Scientist: The target is Athe_0977, a UPF0102 protein from Caldicellulosiruptor bescii, and the binder is a 79-residue minibinder.

Target sequence: MNLKQVGRFGENLAVDFLIKHGYEILRTNFRCRLGEIDIIAKEDKTIVFVEVKTRKSLKFGLPSESVNFKKQLHIKKVAEYFIAYHLSQDKYLYRFDVVEIFIDGKNNVTKINLIKDAF

Starting binder sequence: MTVVVRRVGDILYVSVDGREPVPVYDLRRRRPLDPELLRFAARVFGFRSTRDLAAYVAALPDGAALEVNILTREEARNQ

A model of the two together, with the target as the first chain:
């Protein structure tokens, strides 16, 4: 499985996982000229912008990859665009979540982290 | 919250928040040992059924685990 296939695999898993945890999926792979957001969802009255991180675990020493500040800023700008142009009401709360999906060398999922209000 | 499902031989164990692992399923006899905790684990990991969870973990090597963490920013930073 190449890197693009691994990323799409992780995004599909994140969608299924979020649905089971009470999220309603609004968009996947939202893109505009400012950038992109992997998943836009709704949990109760909160619009949640989700970044999905998928990594192959080769065994030891894998550092947890965080969303760096520049990436966070880009995600926030795309989220502001989405709110301004794709939501007709401004009664929602907004949140940024991160889903980390760890897979082993045989593409088995071994760990999922859902980090709510991650940035 | 952390939930771990671990295969040890023919028995699946579930641990919640680092507590003592509880046997929940016998793979050899295909029988639940703790149906409520097994159902809870299946829901947390996003499986459609306890059968799907058991089948997934049965395909992993002996001693392998499946882990879910649901965290706040603060909790994630402290890991």

Where on the target does the binder sit?

Colleague: It lies along the target's C-terminal strand, Thr110 to Lys116, pairing with it through its own fifth strand. The site also takes in the target's flanking loops and a helix bearing Phe17, Lys20 and His21. All the structures and binding outcomes we discuss are computed, and none is measured.

Scientist: The starting design is the current lead. Binder Arg73, in the third helix, forms a salt bridge with target Asp117, hydrogen-bonds to the backbone of Asp117 and Ala118, and rests against Ala118 and Phe119. Does the Arg73→Tyr mutant enhance binding?

Colleague: No, it is predicted to reduce binding. Tyrosine still touches target Ala118 and makes a backbone hydrogen bond with Lys116, but the other contacts disappear. A rigid, neutral ring probably cannot reach the loop's polar groups as arginine does, so Arg73 stays.

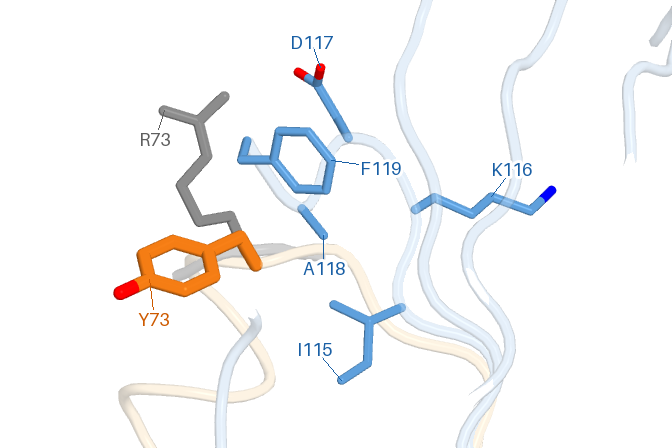
Arg73→Tyr, with the old side chain gray, the new one orange, and target Ile115, Lys116, Asp117, Ala118 and Phe119 blue. Only one of the repeated predictions is pictured each time, with dashes for its possible hydrogen bonds; the text counts only contacts that most of the models share.

Scientist: Binder Ala65, in the fifth strand, only grazes target Thr110. Estimate whether Ala65→Thr improves, impairs or maintains binding.

Colleague: It likely maintains binding, according to the prediction. Threonine makes the same marginal contact, so its extra bulk and hydroxyl seem to find little to do. The substitution is not carried forward.

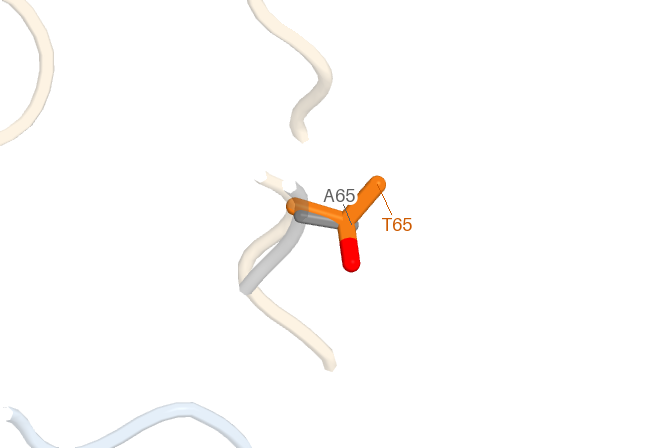
Ala65→Thr, with no target residue close enough to be drawn.

Scientist: Binder Leu71, in the same strand, makes backbone hydrogen bonds with target Leu114 and Lys116. Is binding gained or reduced with Leu71→Arg?

Colleague: Reduced, in the model. The backbone bonds survive, and binder Ile70 gains contact with target Phe17. However, binder Arg73 loses its hold on target Phe119 and the Asp117 backbone, and binder Ala76 leaves target Ile115. Leucine may help seat the helix that follows it, and it is retained.

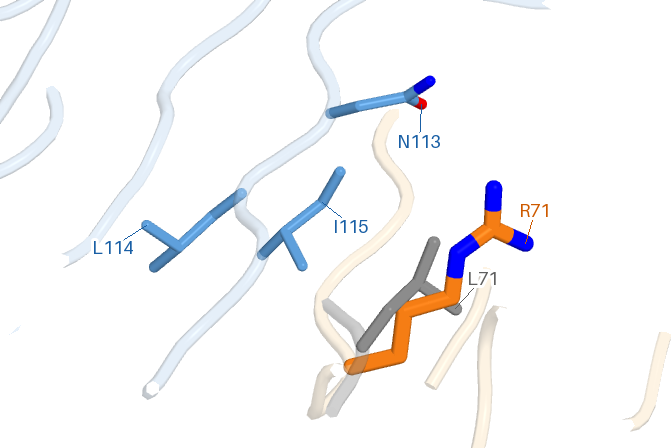
Leu71→Arg beside target Asn113, Leu114 and Ile115.

Scientist: Its neighbor in the binder, Ile70, lies against target His21 and Leu114. State how Ile70→Val alters the interaction.

Colleague: It leaves the predicted interaction about as strong as before. Valine keeps the Leu114 contact and gives up His21, which suggests that a smaller branched hydrophobic side chain is enough here. The current lead keeps isoleucine.

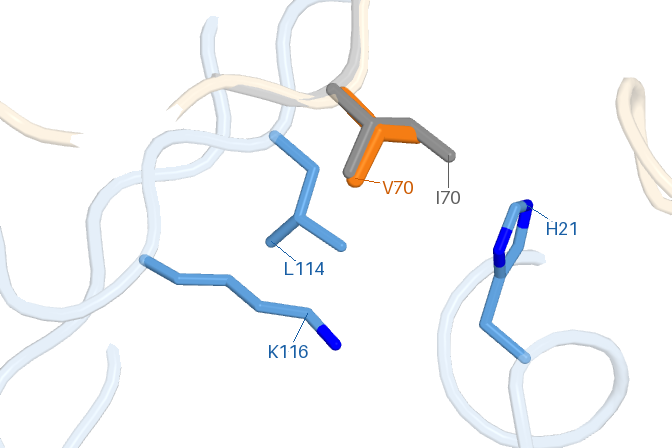
Ile70→Val with target His21, Leu114 and Lys116.

Scientist: Binder Asn69, in the middle of the pairing, bonds to the backbone of target Ile112 and Leu114 and also hydrogen-bonds to Asn113. What does Asn69→Leu do to binding?

Colleague: It greatly weakens predicted binding and is set aside. The mutant cannot be placed reliably on the target, so there are no new contacts to interpret. Leucine is close to asparagine in size but its side chain cannot hydrogen-bond, which may be part of the cause.

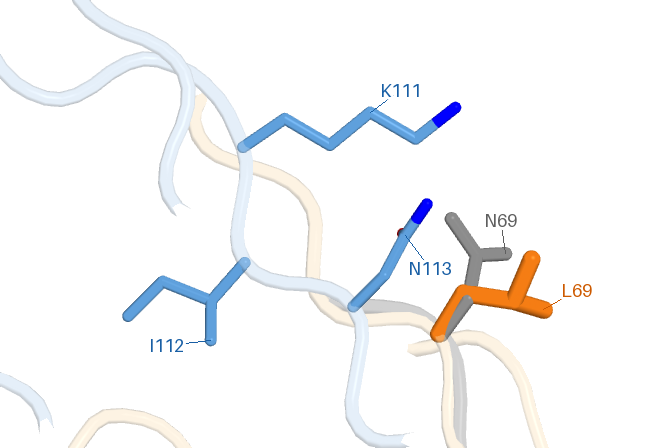
Asn69→Leu near target Lys111, Ile112 and Asn113.

Scientist: Glutamine at that binder position would put the amide that meets target Asn113 one carbon farther out. Does the Asn69→Gln mutant enhance binding?

Colleague: No, it reduces modelled binding. The backbone pairing holds, but glutamine touches and hydrogen-bonds to target Lys111 instead of Asn113. Binder Glu67 gains a salt bridge to Lys111 and binder Ile70 reaches target Phe17, while binder Arg73 loses target Asp117 and Phe119. Taken with the leucine result, this suggests that both the length and the polarity of asparagine matter, and it stays.

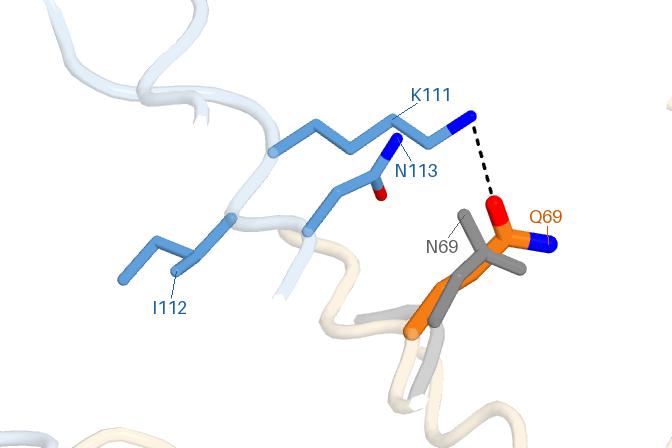
Asn69→Gln near target Lys111, Ile112 and Asn113.

Scientist: Binder Val68, also in the fifth strand, nestles against target Phe17 and Ile112. Would you estimate that Val68→Tyr improves, impairs or maintains binding?

Colleague: It likely impairs binding, and the predicted loss is large. Tyrosine keeps Phe17 and touches and hydrogen-bonds to target His21, but loses Ile112. Binder Ile70 also gains contact with target Lys116, and binder Leu71 with target Asn113 and Ile115. Despite those additions, the ring is probably too large for the space between the target's helix and strand. Valine remains.

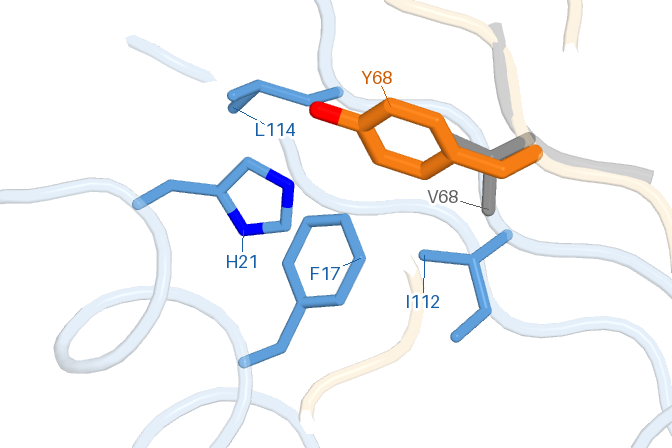
Val68→Tyr among target Phe17, His21, Ile112 and Leu114.

Scientist: Arg48 sits in a binder loop, just brushing target Lys20. Is binding gained or reduced with Arg48→Asp?

Colleague: Gained, by the prediction. Aspartate forms a salt bridge with Lys20, so the likely reason is that attraction replaces repulsion between positive charges. The gain comes even though binder Arg73 loses its salt bridge to target Asp117. This mutant becomes the current lead.

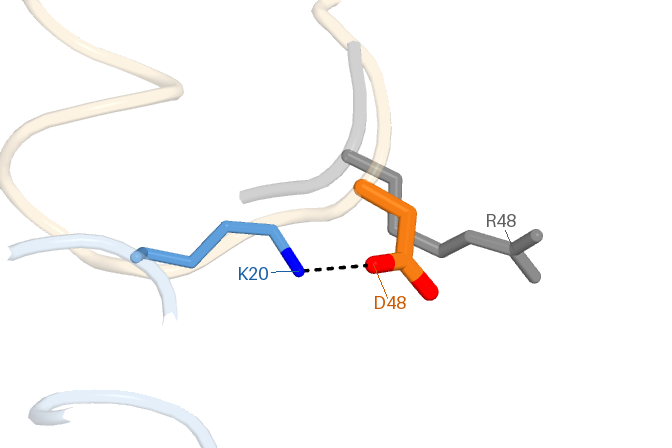
Arg48→Asp with target Lys20.

Scientist: Binder Phe47, in the same loop, also has only a glancing contact with target Lys20. How does Phe47→Met alter the interaction?

Colleague: It leaves the computed strength essentially unaltered. Methionine makes equally little contact with Lys20, which may explain the tolerance. Binder Arg73 picks up a backbone hydrogen bond with target Lys116 without evident benefit, and the substitution is not kept.

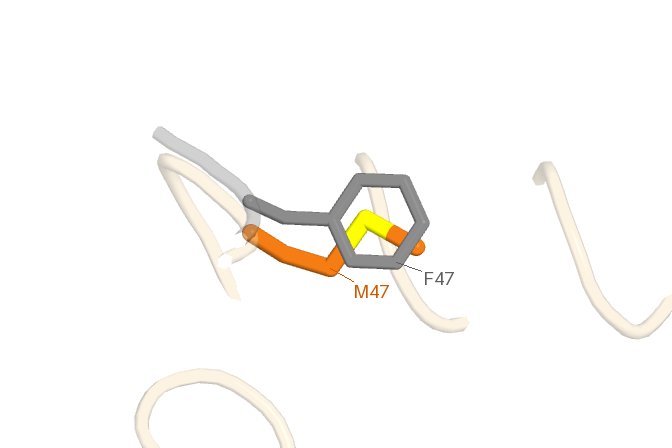
Phe47→Met, with no target residue near enough to be drawn.

Scientist: In the current lead, binder Arg73 still hydrogen-bonds to the backbone of target Asp117 and Ala118 and leans on Ala118 and Phe119. What does Arg73→Trp do to binding?

Colleague: It weakens predicted binding. Only the nonpolar contact with Ala118 survives. As with tyrosine, an aromatic ring seems a poor replacement for a flexible, positively charged hydrogen-bond donor at this end of the target. Arginine stays.

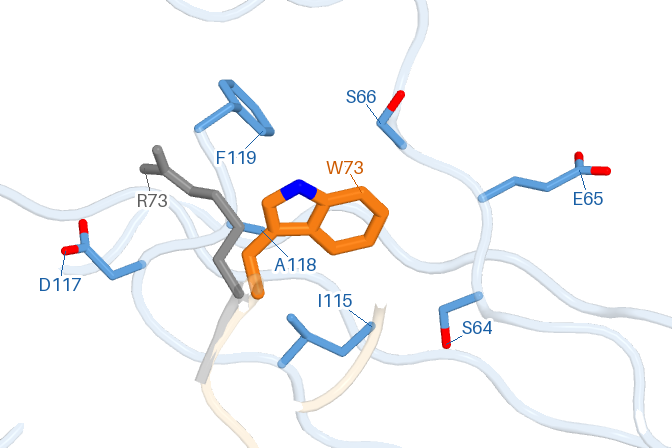
Arg73→Trp with target Ser64, Glu65, Ser66, Ile115, Asp117, Ala118 and Phe119.

Scientist: Binder Glu67, in the fifth strand, pairs with the backbone of target Thr110 and Ile112 and lies alongside Lys111. Does the Glu67→Arg mutant enhance binding?

Colleague: No, it is expected to reduce binding. Arginine makes the same contacts, so they don't explain the loss. One plausible cause is that a positive charge now sits beside target Lys111, where a negative one was. Glutamate is retained.

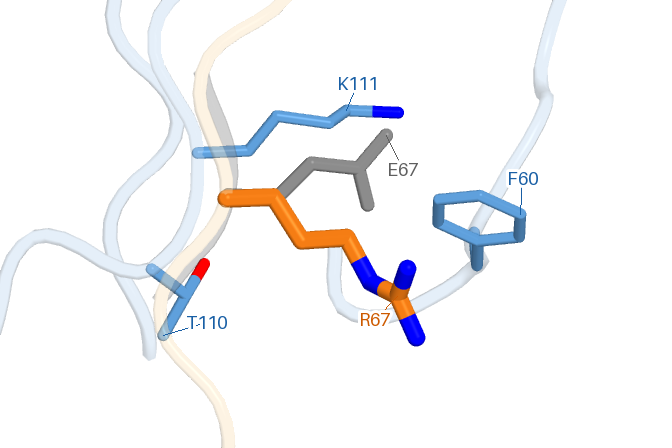
Glu67→Arg with target Phe60, Thr110 and Lys111.

Scientist: Back in the binder loop, Asp48 has its salt bridge to target Lys20. Estimate whether Asp48→Ile improves, impairs or maintains binding.

Colleague: It likely impairs binding, on the model's reckoning. The bridge is gone, and isoleucine only skims target Met1. With both arginine and isoleucine ranking below aspartate, the negative charge appears to be what counts. The current lead keeps Asp48.

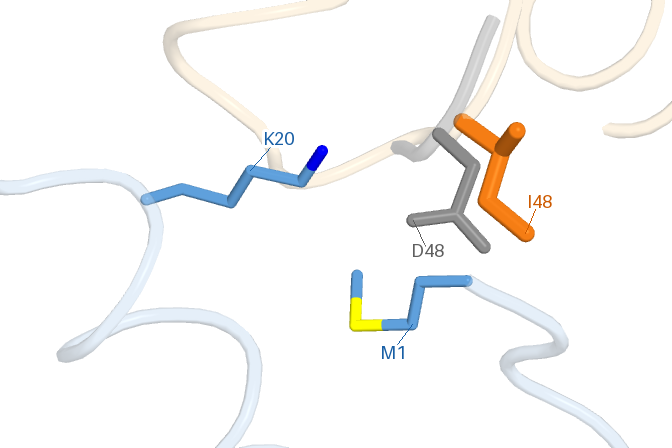
Asp48→Ile with target Met1 and Lys20.

Scientist: Binder Tyr56, in the second helix, hydrogen-bonds to the backbone of target Val109. Is binding gained or reduced with Tyr56→Met?

Colleague: Reduced, as computed. Methionine has no lasting contact with the target. Tyrosine's ring probably holds its hydroxyl within reach of that loop, and methionine has no equivalent group, so Tyr56 stays.

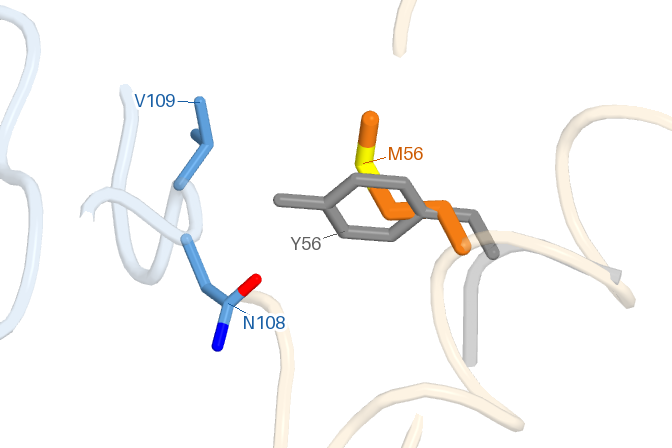
Tyr56→Met near target Asn108 and Val109.

Scientist: Binder Phe45, in the first helix, makes faint contact with target Phe17. State how Phe45→Trp alters the interaction.

Colleague: Its predicted strength is about the same. Tryptophan lies along target Val109, Thr110, Lys111 and Ile112, while binder Leu66 loses contact with Thr110. The cost of fitting the larger ring may cancel what it adds. The current lead is unchanged.

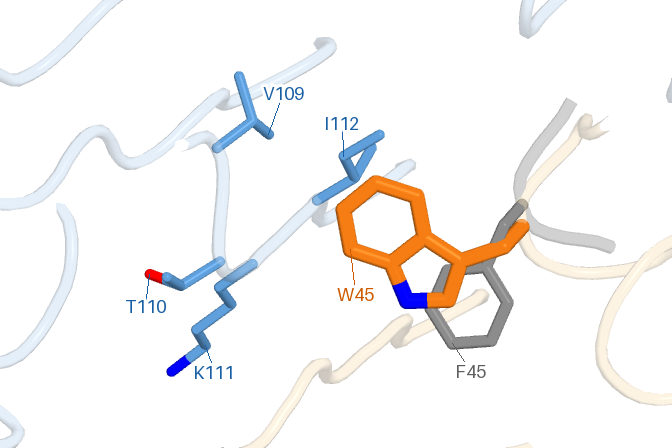
Phe45→Trp with target Val109, Thr110, Lys111 and Ile112.

Scientist: Binder Gly46, in the loop after that helix, scarcely reaches target Lys20. What does Gly46→Ala do to binding?

Colleague: It strengthens predicted binding. Alanine settles against target Phe17 and Lys20. Its methyl group probably fills a small gap beside the target helix, and it may also make the loop less flexible. The substitution joins Asp48 in the current lead.

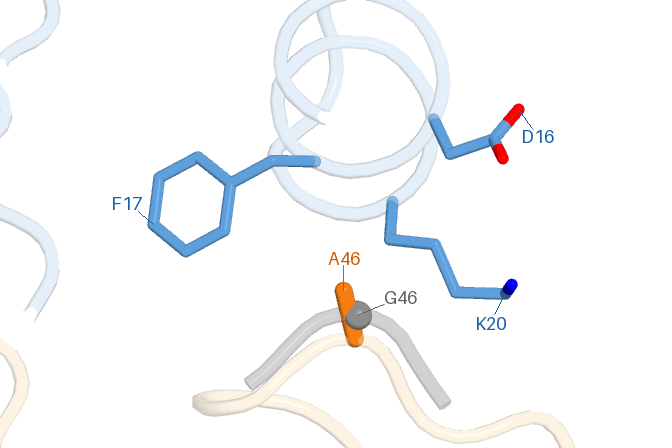
Gly46→Ala with target Asp16, Phe17 and Lys20.

Scientist: In that design, binder Phe45 has no persistent contact with the target. Does the Phe45→Ala mutant enhance binding?

Colleague: Yes, it is predicted to enhance binding, and it is carried forward. Alanine only grazes target Phe17, so direct contacts don't account for the gain. Removing a bulky ring may let nearby residues settle more easily, which would also fit tryptophan bringing no benefit, although that mutant still had Gly46.

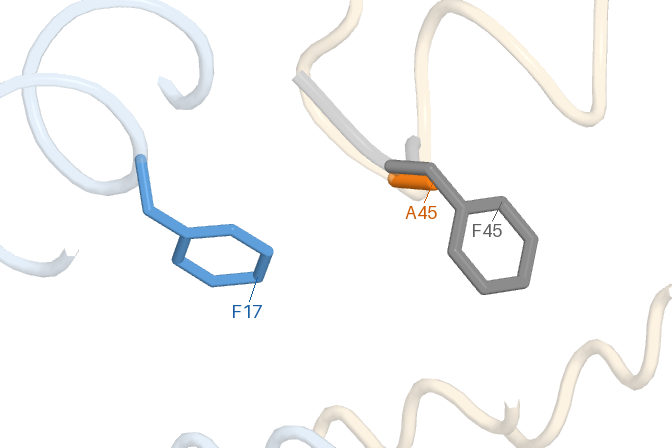
Phe45→Ala with target Phe17.

Scientist: Which design ranks best overall?

Colleague: The Phe45→Ala/Gly46→Ala/Arg48→Asp mutant. It is predicted to bind far better than the starting design, and its interface is modelled with confidence.

Its sequence is: MTVVVRRVGDILYVSVDGREPVPVYDLRRRRPLDPELLRFAARVAAFDSTRDLAAYVAALPDGAALEVNILTREEARNQ

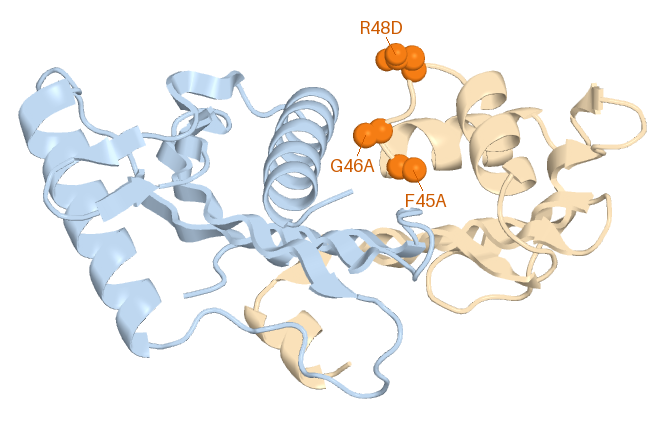
The whole final complex, with the target pale blue, the binder pale orange and the side chains of Phe45→Ala/Gly46→Ala/Arg48→Asp as orange spheres.

Scientist: So what does this target want from a binder?

Colleague: The predictions favor a strand that pairs with target Thr110 to Lys116 through the backbone of binder positions 67, 69 and 71. The side chains along it matter too: glutamate at 67 beside target Lys111, compact valine at 68 against target Phe17, asparagine at 69 for target Asn113, and leucine over arginine at 71. At one end of the site, they favor binder Tyr56 bonding to the backbone of target Val109. At the other, they favor binder Arg73 near target Ala118, although its exact contacts vary between designs.

Facing the target helix, they favor small alanines at binder positions 45 and 46 and a negative charge at 48 for target Lys20. Binder positions 47, 65 and 70 each tolerate the modest change tried. The predictions argue against aromatic rings at binder positions 68 and 73, arginine at 48, 67 or 71, a longer or nonpolar side chain at 69, and nonpolar replacements for Asp48 or Tyr56.